Target, a carrier domain-containing protein from Eubacterium sp. AF36-5BH: MRRENAVDIKEGVIECIETIISEIVSGIVVDENTLISREIGIDSLGIVSLVLELEDKFEIDLDDYLADIRSCKDVKTLIEVVTKAKNS
Starting binder, an antibody Fv with its heavy-chain and light-chain variable domains: VH: DVKLVESGGGLVKLGGSLKLSCAASGFTFSDYGMSWVRQTPEKRLELVATISKGGKLPYHPDTMKGRFTISRDNAKNTLYLQMSSLKSEDTALYYCARHYSKYSPLLAYWGQGTTLTVSS VL: DVVMTQTPLSLPVSLGDPASISCRSSQSFVDSNRINRLHWYLQKPGQSPKLLIYKLSERFSGVPDKFSGSGSGTDFTLKISRVEAEDQGVYFCSQHLGVKITFGGGTKLEIK

Co-folded model of the target and the binder:
């Protein structure tokens, strides 16, 4: 079984973030350098929603990665955590 | 087969408290997230709370104003809903629901419900 | 908050006729990422809701192929190719965005 495309993981994580923030903010372009912060609409509730979106999108279990996810400062770091969880 | 049995409903006065339980069987309880959904007398369905499979990620909609607390005991295969400061609009049939799969939060399996009536 | 609006509220149908139920969301569902969030339930008289269609168009286990779901953007449709007495009940559409789950108001299908 070949490894899933790395571009697909990056793209999918960005889509999950866009989904979460779409109700709160507009005009934000999300890329891997975007900071994960309350100012773009991701507070503690937003993190819970983000975890659920990621689990659904990638069909992965993130229960063991919650602390890592809560400490992510930017989208790039979150992509790394999701990649690690998907490959485990 | 998936089986969900709610209990603990009843008649409660305004401002009162009540704890609902949902006994789960027929699947590995700790592998799935769970939710409470209520059906009002007008037959509308509303999410009340959701909790992740490990119990680490509880969620309650803003309309519950922190009056409701979802929890689970995976050793007892039981989901709970602690309700307080009850209002007349909380009168409803309360369903326990299991998520579709280990990864998907859609509500695939529902119990038969337990009725809460809030009276003045 | 996404509002799901169902039409019609009441749908009397002759036995054996097709039926069509509409659901509209207050927010547009963009591309394939969002279609996984639109579901349909049937609540038969005296029963709890049962999952019928999930992820827009996938039939849940045991659901006959006379039920089909479709749609895009804000507009979604459940079709029943040939209505039988056992199909009577209230049909609900539902969607989720993260932790937020909302339901349509329901469509009551009855044999006239």
């Amino acid at each position: 079984m070949r490894r899933e495309n790395a571009v697909d993981i990056k793209e999918g994580v960005i889509e999950c973030i866009e989904t979460i923030i779409s109700e709160i903010v507009s005009g934000i372009v999300v890329d891997e350098n975007t900071l994960i912060s309350r100012e773009i609409g991701i507070d503690s509730l937003g993190i819970v929603s983000l975890v659920l979106e990621l689990e659904d999108k990638f069909e992965i279990d993130l229960d063991d990665y919650l602390a890592d996810i809560r400490s992510c400062k930017d989208v790039k770091t979150l992509i790394e955590v999701v990649t690690k969880a998907k490959n485990s | 087969d998936v089986k969900l049995v709610e209990s603990g409903g009843g008649l409660v006065k305004l401002g009162g408290s009540l704890k609902l339980s949902c006994a789960a069987s027929g699947f590995t309880f700790s592998d799935y997230g769970m939710s409470w959904v209520r059906q009002t007398p007008e037959k509308r369905l509303e999410l009340v709370a959701t909790i992740s499979k490990g119990g680490k990620l509880p969620y309650h909609p803003d309309t519950m104003k922190g009056r409701f607390t979802i929890s689970r005991d995976n050793a007892k295969n039981t989901l709970y809903l602690q309700m307080s400061s009850l209002k007349s609009e909380d009168t409803a049939l309360y369903y326990c629901a299991r998520h579709y799969s280990k990864y998907s939060p859609l509500l695939a399996y529902w119990g038969q419900g337990t009725t809460l009536t809030v009276s003045s | 908050d996404v509002v799901m609006t169902q039409t019609p509220l009441s749908l009397p149908v002759s036995l054996g006729d097709p039926a069509s139920i509409s659901c509209r969301s207050s927010q547009s569902f963009v591309d394939s990422n969002r279609i996984n969030r639109l579901h349909w339930y049937l609540q038969k008289p005296g029963q709890s809701p049962k999952l019928l269609i999930y992820k827009l168009s996938e039939r849940f286990s045991g659901v006959p192929d006379k039920f089909s779901g479709s749609g895009s953007g804000t507009d979604f449709t459940l079709k029943i190719s040939r209505v039988e007495a056992e199909d009577q009940g209230v049909y609900f559409c539902s969607q989720h965005l993260g932790v937020k789950i909302t339901f349509g108001g329901g469509t009551k299908l009855e044999i006239k």

Carrier domains are small helical proteins that hold intermediates on a flexible arm while enzymes work on them. The site on this one combined two kinds of surface. Val48, Val51, Leu52 and Leu66 offered a greasy patch on the helices, and around it lay many acids, including Glu15, Glu23, Glu53, Asp56, Glu59, Asp61, Asp63 and Asp64. Binder residues are numbered sequentially along each chain.

In the starting model, heavy-chain Lys53 formed a salt bridge with target Asp61, while heavy-chain Lys56 and Leu57 packed against Leu66. Heavy-chain Tyr103 covered Glu59 and Ile60. On the other side, light-chain Arg37 paired with Glu53, Lys100 paired with Glu23, Asn33 hydrogen-bonded to Thr19, and Val99 packed on Ser49 and Leu52. All of these structures, and every verdict below, came from computation; nothing was measured at the bench.

Trial 1 made one substitution in heavy-chain CDR-H3, Y103K. It was predicted to be damaging, so the template stayed as it was. Tyr103 had packed on target Glu59 and Ile60, whereas Lys103 could not be placed with confidence. Lysine's positive charge might seem welcome among acids, but it has no aromatic ring, and losing that flat surface probably cost more.

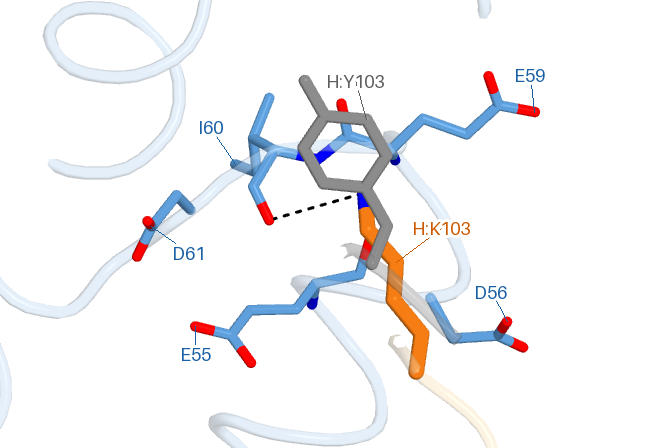
Heavy-chain Y103K near target Glu55, Asp56, Glu59, Ile60 and Asp61, with the old side chain in gray, the new one in orange and the target's residues in blue. In every panel, a dashed line is a polar contact in that particular model; only those that persist from model to model count as bonds in the text.

Trial 2 paired two light-chain substitutions, N33D in CDR-L1 and G98V in CDR-L3. Together they made a poorer predicted binder, and neither was kept. Asn33 had hydrogen-bonded to Thr19, and the backbone of Gly98 to Glu53; neither replacement had a reliable modelled position. A new negative charge near Glu15 and Glu23 was probably unhelpful, but the pair could not be separated.

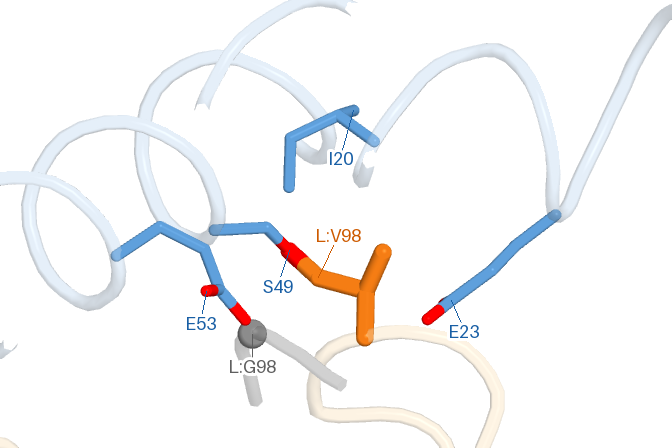
Light-chain G98V near target Ile20, Glu23, Ser49 and Glu53.

Trial 3 changed two heavy-chain CDR-H2 positions, G54T and Y59I. The predicted effect was negative, and the template was unchanged. Gly54 had only grazed Asp63, and Tyr59 had no lasting contact with the target. With both new residues placed uncertainly, the contacts did not explain the loss.

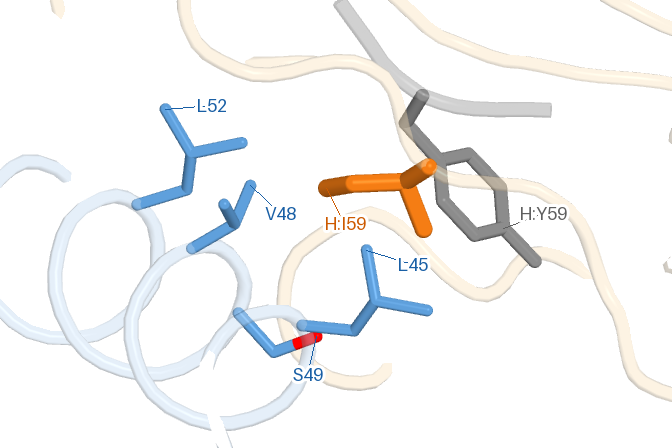
Heavy-chain Y59I near target Leu45, Val48, Ser49 and Leu52.

Trial 4 returned to heavy-chain Tyr103 with Y103N. This substitution was expected to hurt, and it was dropped. Asparagine is polar and much smaller than tyrosine, and its position was again uncertain. As with lysine, the likely cost was the aromatic surface that had covered Glu59 and Ile60.

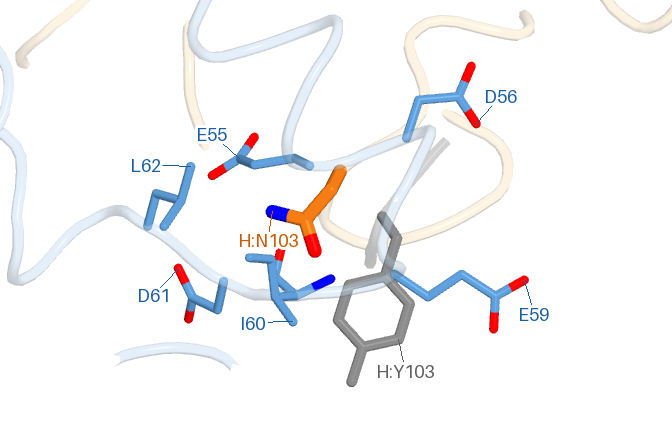
Heavy-chain Y103N, laid onto the earlier design's pose, near target Glu55, Asp56, Glu59, Ile60, Asp61 and Leu62.

Trial 5 combined two light-chain CDR-L3 substitutions, H96Q and V99P. The pair was predicted to be strongly advantageous, and both entered the template. His96 had only brushed Asp56, and Gln96 made no steady contact. Pro99 still packed on Ser49 and Leu52, as Val99 had. Elsewhere, heavy-chain Tyr103 now reached Asp61, light-chain Leu97 reached Glu53, and light-chain Asp1 no longer sat close to the like-charged Glu23. Proline's rigidity may have steadied the loop, though the pair was never split.

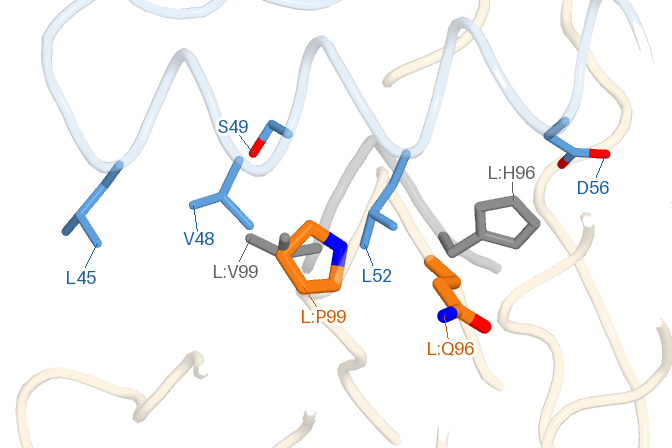
Light-chain V99P and H96Q near target Leu45, Val48, Ser49, Leu52 and Asp56.

Trial 6 made two light-chain substitutions, F29H in CDR-L1 and G98S in CDR-L3. The result was a poorer predicted binder, so the template held. Phe29 had packed on Glu23, and His29 made no steady contact. Ser98 kept the backbone hydrogen bond to Glu53 and even added packing on Leu52 and Glu53. The loss of phenylalanine's greasy ring may have mattered, but the two changes came together.

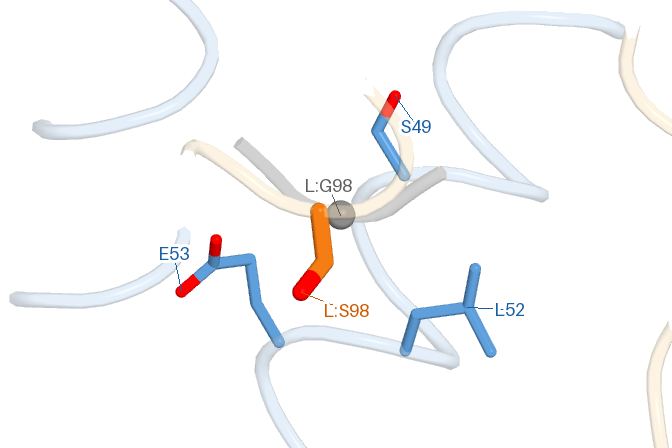
Light-chain G98S near target Ser49, Leu52 and Glu53.

Trial 7 joined heavy-chain Y59P in CDR-H2 with heavy-chain P105L in CDR-H3. The pair was predicted to be severely damaging and was discarded. The old residues had made only light contact, Tyr59 with Leu45 and Pro105 with Asp56. Neither new residue was placed confidently, and such slight contacts do not account for so large a drop.

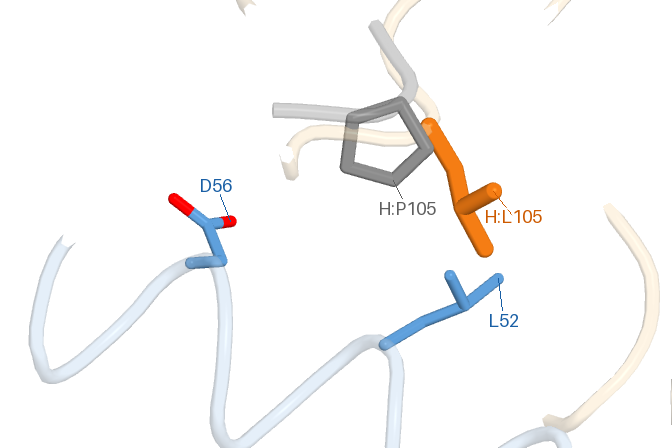
Heavy-chain P105L, laid onto the earlier design's pose, near target Leu52 and Asp56.

Trial 8 combined heavy-chain S52N in CDR-H2 with light-chain D31V in CDR-L1. It was a better predicted binder, and both substitutions joined the template. Ser52 had hardly met Asp63, while Asn52 hydrogen-bonded to it, probably because its longer polar side chain could reach. Residue 31 had no steady contact before or after. Light-chain Arg34 moved from Glu15 to a salt bridge with Glu23, though heavy-chain Lys56 gave up its salt bridge with Asp63. The gain belongs to the pair.

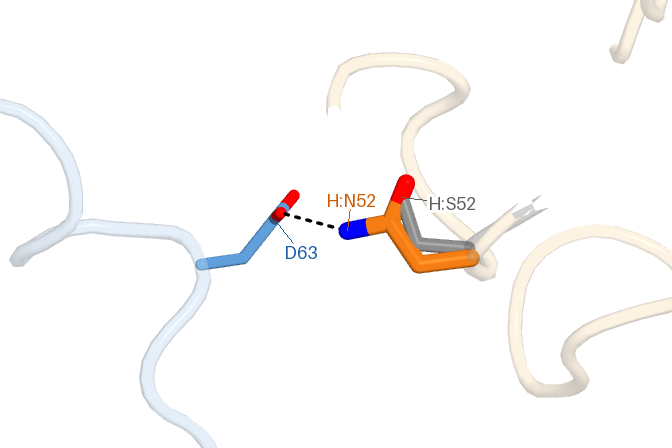
Heavy-chain S52N near target Asp63.

Trial 9 tested light-chain R37S in CDR-L1. The substitution was predicted to be damaging, and arginine stayed. Arg37 had formed a salt bridge with Glu53; Ser37 made no steady contact. Serine is short and uncharged, so it could not replace that pairing.

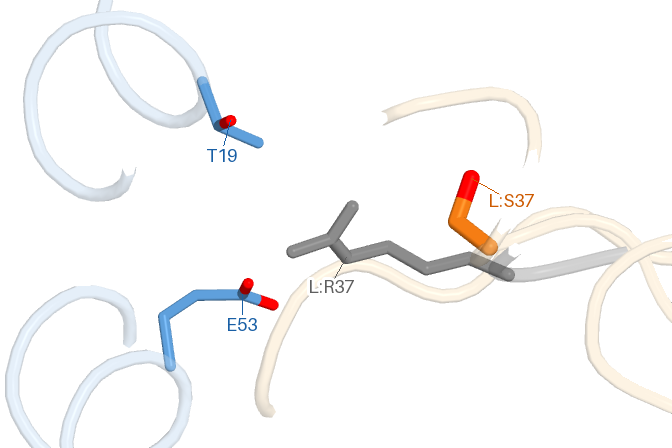
Light-chain R37S near target Thr19 and Glu53.

Trial 10 changed two light-chain CDR-L1 arginines, R34K and R37Y. Together they were expected to hurt badly, and the template did not move. Arg34 had packed on Thr19 and Glu23 and bridged to Glu23, but Lys34 lost all steady contact despite keeping a positive charge. Tyr37 still hydrogen-bonded to Glu53, yet it could not supply arginine's charge. Which change did more harm is unknown.

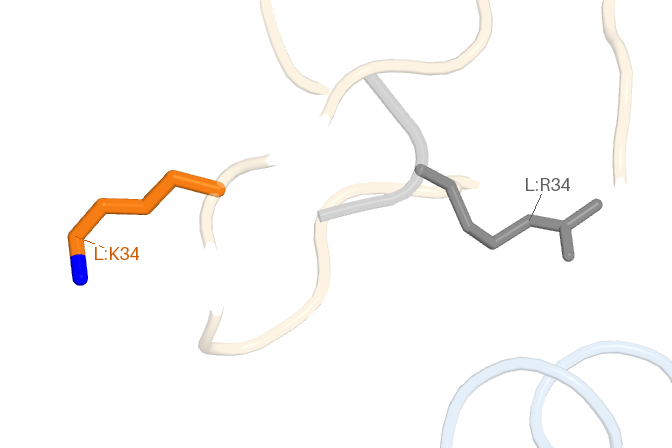
Light-chain R34K, with the old binder laid onto the new pose and no target residue close enough to be drawn.

Trial 11 paired heavy-chain L57H in CDR-H2 with light-chain P99A in CDR-L3. The predicted effect was strongly negative, and both were rejected. His57 kept its packing on Val48 and Leu66 and gained a hydrogen bond to Arg70, but lost Val51. Ala99 packed on Ser49 alone, without Leu52, although its backbone hydrogen-bonded to Ser49. Less greasy contact on both chains is a plausible cause.

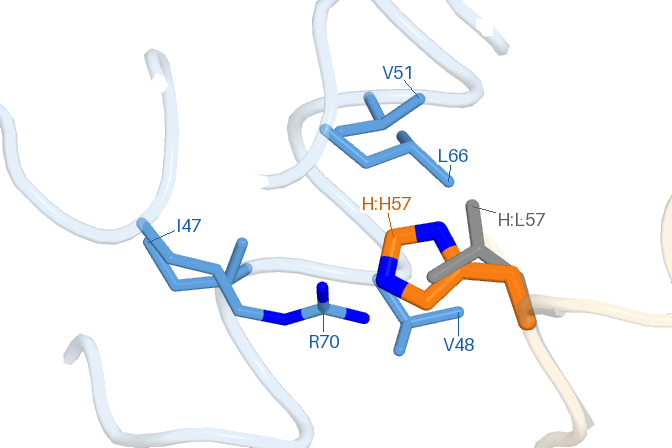
Heavy-chain L57H near target Ile47, Val48, Val51, Leu66 and Arg70.

Trial 12 tested light-chain L97W in CDR-L3. It made a poorer predicted binder, and leucine was retained. Leu97 had packed on Thr19 and Glu53. Trp97 kept Thr19 but exchanged Glu53 for Glu23. Tryptophan's bulk may have suited this spot poorly, even though heavy-chain Lys53 gained packing on Asp61.

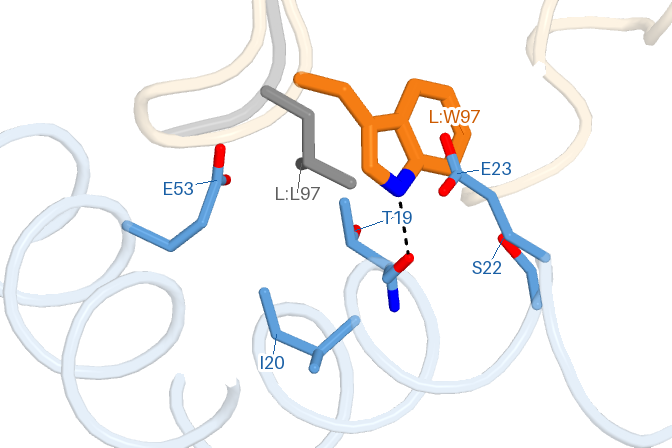
Light-chain L97W near target Thr19, Ile20, Ser22, Glu23 and Glu53.

Trial 13 joined two light-chain substitutions, S32W in CDR-L1 and L97S in CDR-L3. The pair was predicted to be highly damaging and went no further. Trp32 gained packing on Glu15, where Ser32 had made no steady contact. Ser97 hydrogen-bonded to Glu23 but lost leucine's packing on Thr19 and Glu53. Serine's small polar side chain may have been a weak substitute, though Trp32 could also share the blame.

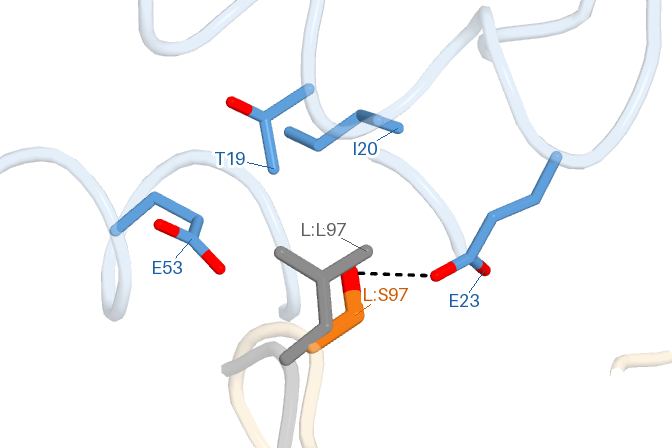
Light-chain L97S near target Thr19, Ile20, Glu23 and Glu53.

Trial 14 changed two neighbors in heavy-chain CDR-H3, Y103H and S104Y. The combination was a far poorer predicted binder, so the template remained. His103 packed on Glu55 and Asp56 as well as Glu59 and Ile60, and Tyr104 merely skimmed Asp56, much as Ser104 had. Heavy-chain Lys53, Lys56 and Tyr59 all gained contacts, but light-chain Lys100 lost its salt bridge with Glu23 and Leu97 its packing on Glu53. Those light-chain losses may have contributed; the cause remains unsettled.

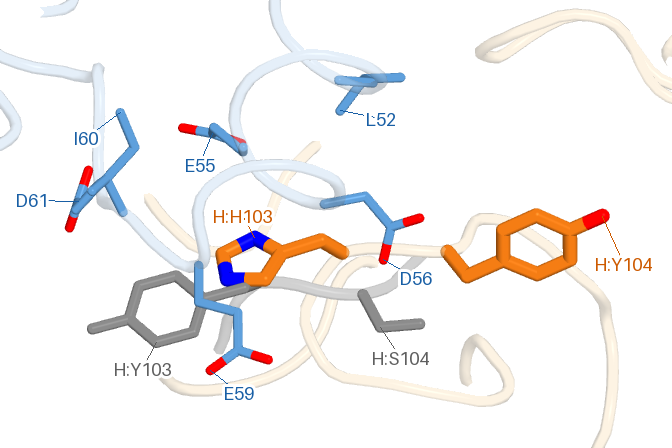
Heavy-chain Y103H and S104Y near target Leu52, Glu55, Asp56, Glu59, Ile60 and Asp61.

Trial 15 made a single heavy-chain CDR-H2 substitution, P58T. It was predicted to be advantageous, and Thr58 joined the template. Both residues only skimmed Val48, so the benefit did not come from a new contact of their own. Around them, Lys53 packed on Asp61, Lys56 formed a salt bridge with Asp64, and Tyr59 packed on Leu45. Replacing rigid proline may have let the loop settle better, but the same three gains had appeared in the failed trial before, so they are not a full explanation.

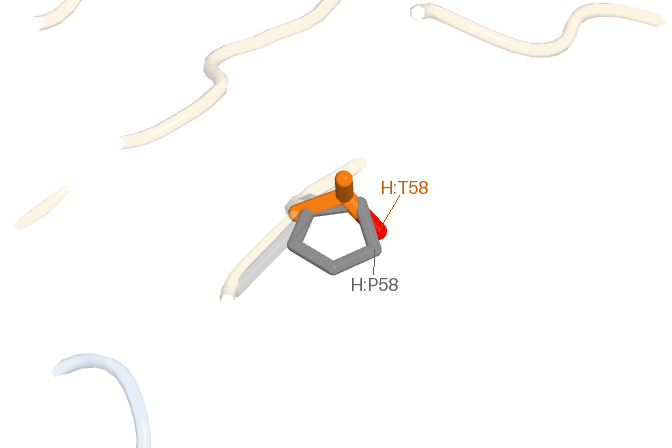
Heavy-chain P58T, with no target residue close enough to be drawn.

Trial 16 combined heavy-chain N52S in CDR-H2 with light-chain G98L in CDR-L3. The pair was expected to hurt, and the template stood. Ser52 still hydrogen-bonded to Asp63. Leu98 packed on Leu52, but its backbone hydrogen bond moved from Glu53 to Ser49. Light-chain Arg37 gained a salt bridge with Asp56, while heavy-chain Lys56 lost its hydrogen bond to the backbone of Asp63, and heavy-chain Tyr103 its backbone pairing with Asp56. Leucine's bulk in place of glycine may have disturbed the fit, though neither change was isolated.

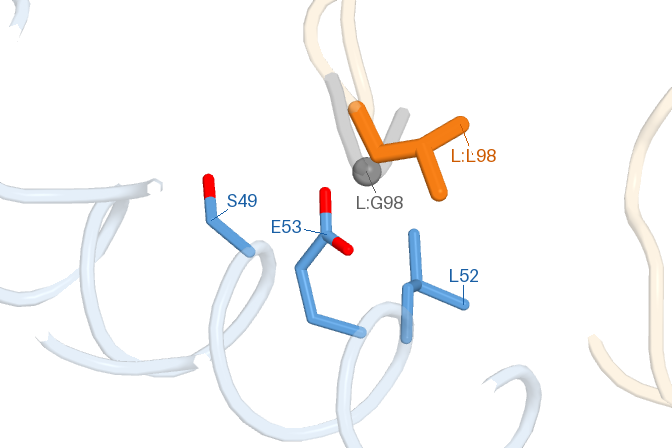
Light-chain G98L near target Ser49, Leu52 and Glu53.

The best design overall was therefore the template from trial 15, carrying heavy-chain S52N and P58T with light-chain D31V, H96Q and V99P. It was predicted to be a far better binder than the start.

Final binder, heavy chain and light chain: VH: DVKLVESGGGLVKLGGSLKLSCAASGFTFSDYGMSWVRQTPEKRLELVATINKGGKLTYHPDTMKGRFTISRDNAKNTLYLQMSSLKSEDTALYYCARHYSKYSPLLAYWGQGTTLTVSS VL: DVVMTQTPLSLPVSLGDPASISCRSSQSFVVSNRINRLHWYLQKPGQSPKLLIYKLSERFSGVPDKFSGSGSGTDFTLKISRVEAEDQGVYFCSQQLGPKITFGGGTKLEIK

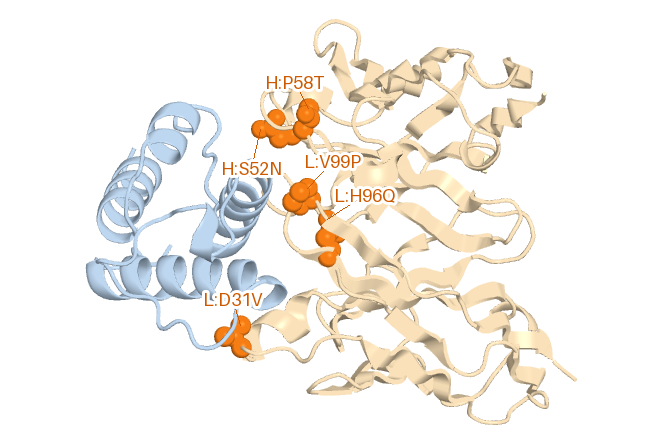
The whole final complex, with the target in pale blue, the binder in pale orange and the side chains that differ from the start as orange spheres.

For this target, the predictions favored a greasy center ringed by positive charge. Heavy-chain position 57 met Val48, Val51 and Leu66, and leucine suited it; histidine did poorly, though only alongside another change. Light-chain position 99 faced Val48, Ser49 and Leu52, where proline looked better than valine or alanine, again in paired trials. Light-chain position 97 favored leucine over bulky tryptophan, and probably over small serine.

Heavy-chain position 103 called for tyrosine. Lysine and asparagine each failed there alone, and histidine failed with a partner, so neither charge nor a smaller ring made up for it.

Among the acids, light-chain Arg37 was the clearest need, since serine alone hurt. Arg34 and Lys100 both paired with Glu23, and heavy-chain Lys53 and Lys56 answered Asp61 and Asp64. Lysine was not shown to be an adequate stand-in for Arg34. A polar residue at heavy-chain position 52 could reach Asp63, with asparagine the favored choice.

The things to avoid were added negative charge facing this acidic surface, loss of the arginine at light-chain 37, and side chains at light-chain position 98, where valine, serine and leucine each appeared in a losing pair. Glycine was the safer choice there, though none of those trials tested it alone. Finally, heavy-chain P58T showed that a residue with little contact of its own can still matter, and trial 14 that extra contacts do not guarantee a better predicted binder.